Target, a putative Se/S carrier protein-like domain-containing protein from Clostridiaceae: MDIYYVITFQNTHGAISGESILKNNNIKVEIMPTPTVITKSCGISIKIETEFIEQVKSLVEKGELVIKNIYEKSGTGYKTYTI

Starting nanobody: QVQLVETGGGLVQAGGSLRLSCAASGRTGGFNQMAWFRQAPGTEREFVALITISGRTKYADSVKGRFVISRDNDKNMAYLQMNSLKSEDTAIYYCGAIDAYAFGPELVMELIEYWGQGTQVTVSS

Computed backbone of the complex, before any changes:
Amino acid sequence: MDIYYVITFQNTHGAISGESILKNNNIKVEIMPTPTVITKSCGISIKIETEFIEQVKSLVEKGELVIKNIYEKSGTGYKTYTI
Amino acid sequence: QVQLVETGGGLVQAGGSLRLSCAASGRTGGFNQMAWFRQAPGTEREFVALITISGRTKYADSVKGRFVISRDNDKNMAYLQMNSLKSEDTAIYYCGAIDAYAFGPELVMELIEYWGQGTQVTVSS
């Protein structure tokens, strides 16, 4: 069972901006609907593969990327990935 | 309804110290980020420091090495320990909170969801 990450955003503008920033940094992104178990986020999320998670953390820490949360998907469950 | 209340401001001599507190109420979870800003008369509100729920911090260059931000997630509190105070530190200090991660100082101010009322810090020379 593969592990991947879901990036959530406060609003649609944040999601669109985040997608552009990630692509400009050569990170493979997949747009997906935000899982229904994740509340208080906009309905658009970005899936990224495990190999990119450290690059994503770096972009957030540098202030280049604004996100609401990151979740780790494993099997049928999601858990918060702490930044 | 979320409220942020700052305490701990006052008058202090240059070279002295103060500790500011920010109490968050009306919410059962911590915020992803809490931050301090300040505004002196005739100036724009400026970034001072931020701290994430996991304890990561960022500081404005003007306060780095003198100020320490911290938080107590169990009490929904943020703190600003201000040491080696200068007259240039005189300002109203505001606590802000956001349920997102935004490390760029200008972006943090625009994205703050909740602001406190502010507490006055006056540093006499």

The target site spans helical Val60 and Glu61, strand residues Lys68 and Asn69, and loop residues Gln10, Gly63, Leu65 to Ile67, Thr82 and the C-terminal Ile83. The nanobody meets it mainly through CDR2 and CDR3. Numbering is sequential along each chain, and every substitution is in the nanobody. All structures and binding outcomes here are predicted, not measured.

The first design carries R56I in CDR2, and computed binding goes up. Arg56 packs on target Glu61 and Ile83 and forms a salt bridge with Glu61, but lies near the like charge of target Lys57. Isoleucine keeps the Ile83 contact, while nanobody Asp99 gains a backbone hydrogen bond with target Lys68. Relief from repulsion may outweigh the lost salt bridge. This design becomes the parent sequence.

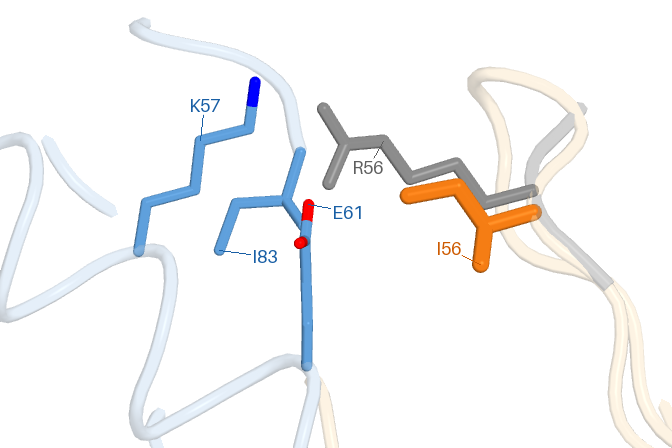
R56I beside target Lys57, Glu61 and Ile83, with the old side chain gray, the new one orange and target residues blue. Throughout, dashed lines are the polar contacts of just the one model drawn; only those that persist from model to model count as bonds in the text.

Y101W, in CDR3, sends computed binding sharply down. Tyr101 packs on target Val60, Ile67 and Ile83 and pairs its backbone with that of Ile67. Tryptophan yields no reliable model of the complex, perhaps because its larger ring does not fit among these side chains.

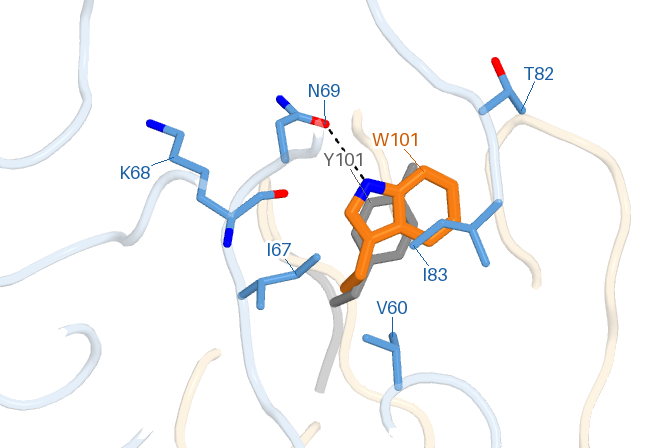
Y101W with target Val60, Ile67, Ile83 and nearby residues.

With Y101L and A102M together, computed binding also falls far. Leucine removes the aromatic ring, and methionine lengthens the small side chain that rests on target Val66. The nanobody can no longer be placed reliably, and either change could be responsible.

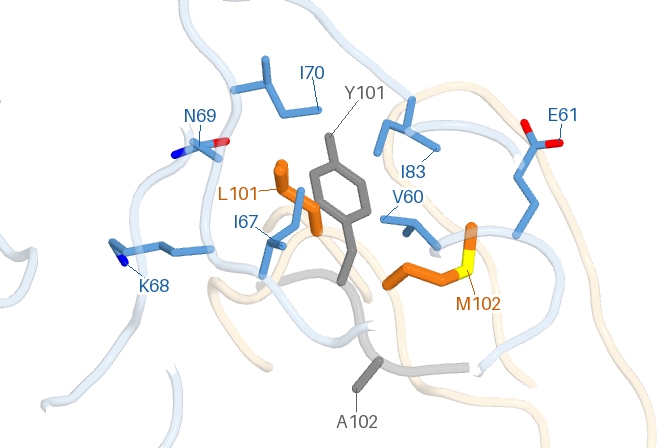
Y101L and A102M laid onto the parent's pose, near target Val60, Ile67 and Ile83.

F103K produces a large drop in computed binding. Phe103, in CDR3, packs against target Val60 and Glu61. Lysine could in principle pair with the glutamate, but no dependable complex emerges, suggesting that nonpolar packing matters more here than complementary charge.

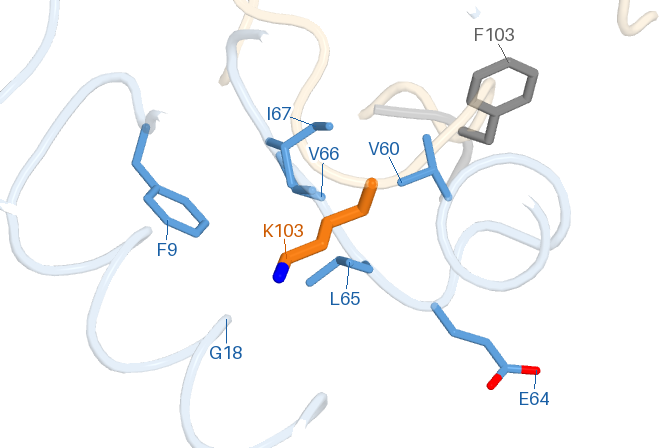
F103K laid onto the parent's pose, near target Val60, Leu65 and Val66.

When D99E is paired with F103Y, computed binding goes down steeply. Asp99, in CDR3, holds target Lys68 through a salt bridge and a backbone hydrogen bond. Glutamate extends that charge, while tyrosine adds a hydroxyl to the ring beside target Val60. The binding mode becomes uncertain, and the two effects cannot be separated.

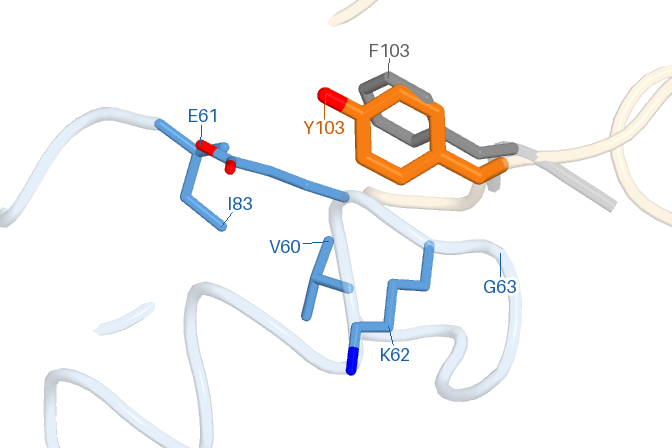
F103Y laid onto the parent's pose, near target Val60, Glu61 and Gly63.

D99Y with L111I lowers computed binding greatly. Tyrosine removes the charge facing target Lys68, and isoleucine shifts the branch point of a CDR3 side chain that packs on target Val66. There is no trustworthy model to show which matters.

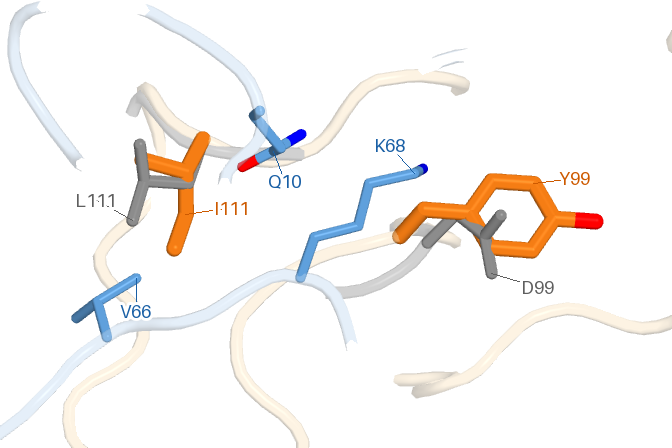
D99Y and L111I laid onto the parent's pose, near target Gln10, Val66 and Lys68.

The next design combines D99E and A102S, and computed binding is again far lower. Glutamate retains the charge opposite target Lys68, and serine puts a hydroxyl against nonpolar target Val66. Both changes are modest, yet the complex is no longer predicted with confidence, hinting that this stretch of CDR3 fits closely.

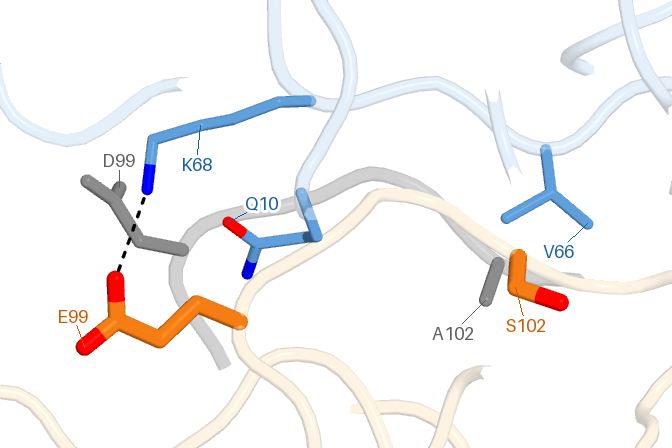
D99E and A102S with target Gln10, Val66 and Lys68.

F103I together with G104N raises computed binding substantially. Ile103 preserves the packing on target Val60 and Glu61 and adds a backbone-to-backbone hydrogen bond with target Gly63. Whereas Gly104 only grazes Gly63, Asn104 packs on it and hydrogen-bonds to its backbone, which a glycine leaves accessible. Both substitutions enter the parent sequence.

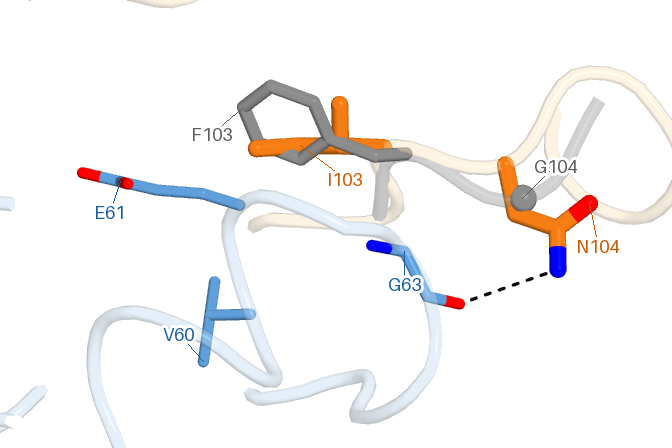
F103I and G104N with target Val60, Glu61 and Gly63.

With I98F and D99F, computed binding drops a long way. In the parent sequence, Ile98 of CDR3 packs on target Gln10, and Asp99 pairs with target Lys68. The adjacent rings add bulk and remove the charge, either of which might explain why no reliable arrangement is found.

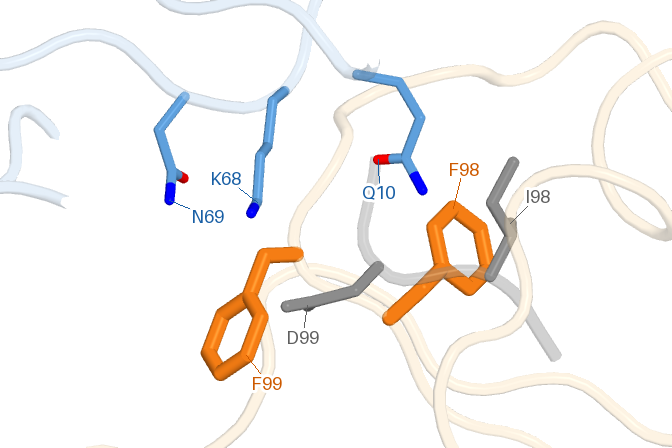
I98F and D99F with target Gln10, Lys68 and Asn69.

I103F restores the earlier ring, and computed binding goes up. Phenylalanine still packs on target Val60 and Glu61, and nanobody Ile53 gains contact with target Thr82. However, positions 103 and 104 lose their interactions with target Gly63, and Tyr101 loses target Val60, so the contacts do not readily explain the gain. This new parent sequence differs from the R56I design only by G104N, which credits the earlier improvement to the asparagine.

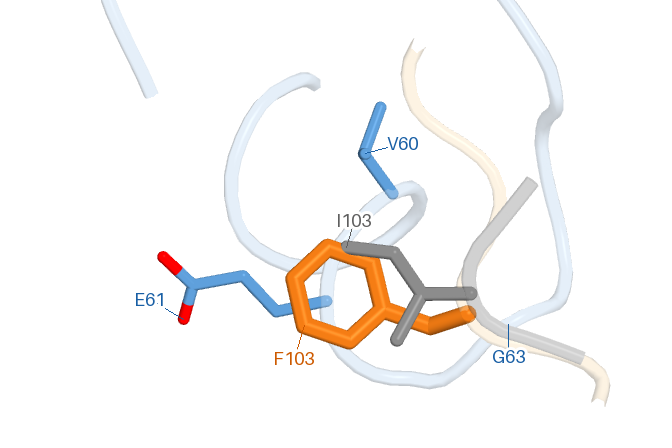
I103F with target Val60, Glu61 and Gly63.

I53V and I56P, both in CDR2, take computed binding far down. Ile53 packs on target Thr82, and Ile56 on target Glu61 and Ile83, but neither replacement keeps a stable contact. Nanobody Thr52 and Tyr101 also lose hydrogen bonds to the Ile83 backbone, and Phe103 leaves target Val60. Shorter side chains, or proline's constraint on the loop, may loosen the hold on the target's C-terminus.

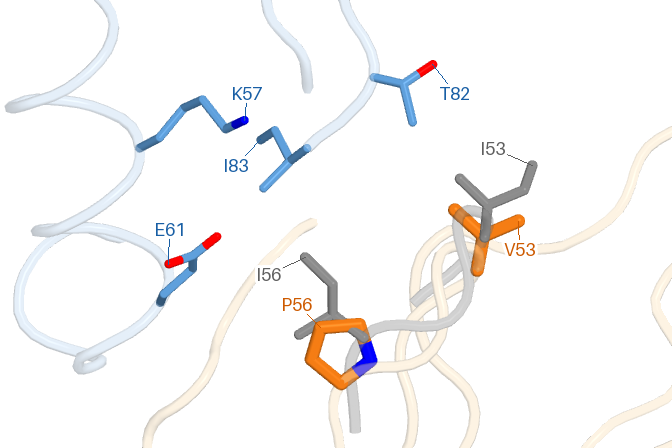
I53V and I56P with target Lys57, Glu61, Thr82 and Ile83.

A large fall in computed binding follows T52F with A102M. Thr52, in CDR2, packs on target Ile83 and hydrogen-bonds to its backbone, a bond that a phenylalanine side chain cannot make. Methionine again adds bulk beside target Val66. The docking is unreliable, and neither substitution can be singled out.

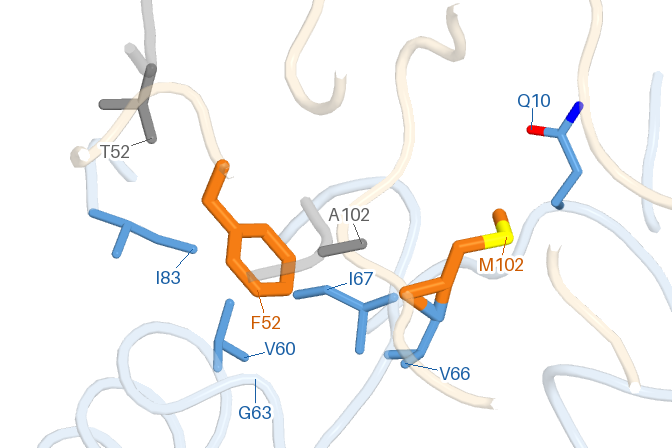
T52F and A102M near target Val66, Ile67 and Ile83.

S54G leaves computed binding essentially unchanged. Ser54, in CDR2, hydrogen-bonds to the backbone of target Ile83, and glycine does so through its own backbone, although nanobody Ile53 loses target Thr82. The hydroxyl therefore appears dispensable. The parent sequence keeps serine.

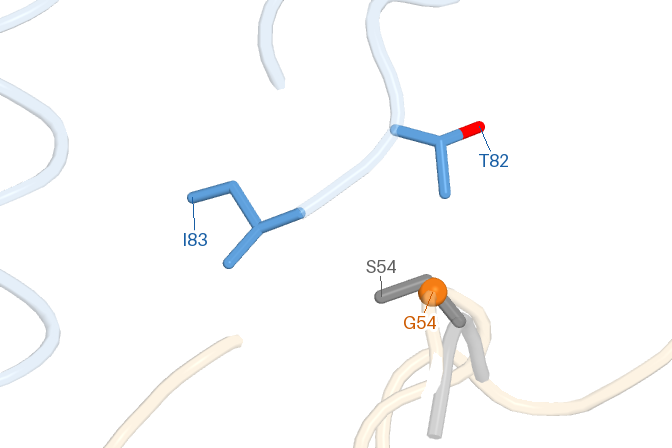
S54G with target Thr82 and Ile83.

On substituting F103H, computed binding goes down sharply. Histidine packs on target Glu61 and hydrogen-bonds to its backbone, but gives up target Val60. Nanobody Ile98 gains target Gln10, while Thr52, Ile53 and Ile56 lose contacts with the target's C-terminal residues. As with lysine, a polar group seems a poor exchange for nonpolar packing.

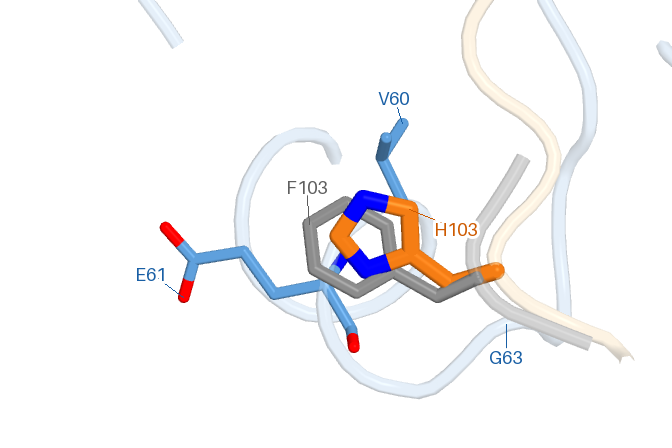
F103H with target Val60, Glu61 and Gly63.

T52S combined with A100L moves computed binding up. Ser52 keeps the hydrogen bond to the backbone of target Ile83 but not the packing. In CDR3, Ala100 touches only target Gln10, whereas leucine also reaches target Lys68, plausibly along its nonpolar stem. Nanobody Ser54 gains packing on Ile83, Tyr101 regains target Val60, and Lys58 bonds to the backbone of target Glu61. Nanobody Asp99 and Glu113 lose hydrogen bonds to Lys68 and Gln10, respectively. Neither substitution is tested alone, and both join the parent sequence.

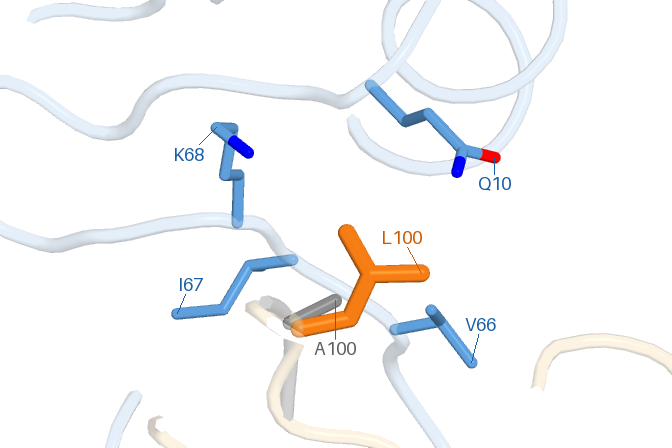
A100L with target Gln10, Val66, Ile67 and Lys68.

S54I with L111I brings computed binding far down. Ser54 now packs on target Ile83 and hydrogen-bonds to its backbone, while Leu111 only brushes target Gln10 and Val66. No credible complex is predicted. A branched side chain may crowd Ile83, but L111I could also contribute.

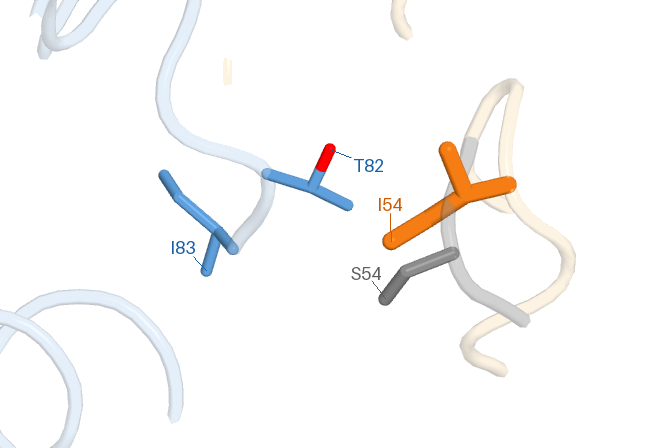
S54I with target Thr82 and Ile83.

The best design carries T52S, R56I, A100L and G104N, and its computed binding is far above that of the starting nanobody, with a confidently modelled interface.

Its sequence: QVQLVETGGGLVQAGGSLRLSCAASGRTGGFNQMAWFRQAPGTEREFVALISISGITKYADSVKGRFVISRDNDKNMAYLQMNSLKSEDTAIYYCGAIDLYAFNPELVMELIEYWGQGTQVTVSS

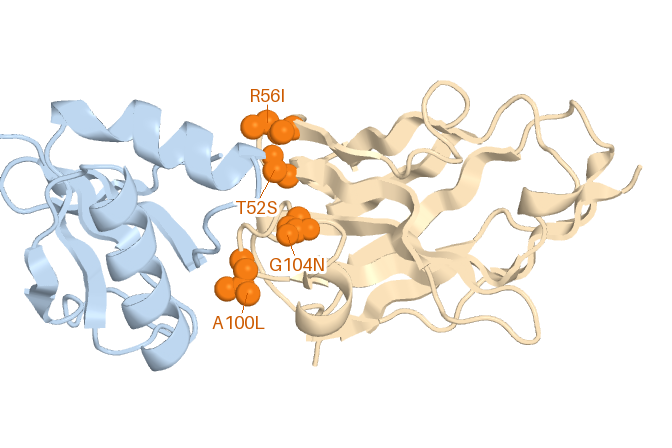
The whole final complex, with the target pale blue, the nanobody pale orange and side chains that differ from the start as orange spheres.

For this target, the predictions favor a nonpolar CDR3 core supported by hydrogen bonds to the target's backbone. Nanobody Tyr101 packs among target Val60, Ile67 and Ile83, and Phe103 covers Val60 and Glu61, where isoleucine serves less well. Around them, the preferred nanobody residues are a small Ala102 against target Val66, Asn104 beside target Gly63, and Leu100 across target Gln10 and Lys68, the last supported only together with Ser52. In CDR2, the predictions favor small residues at 52 and 54 that can bond to the backbone of target Ile83, with isoleucines at 53 and 56 for packing.

The predictions argue against tryptophan at nanobody position 101, lysine or histidine at 103, and arginine at 56 near target Lys57. Replacing Asp99, Ala102 or Leu111, enlarging 52 or 54, and placing proline at 56 also accompany large computed losses, but only in paired substitutions, so these cautions are less certain.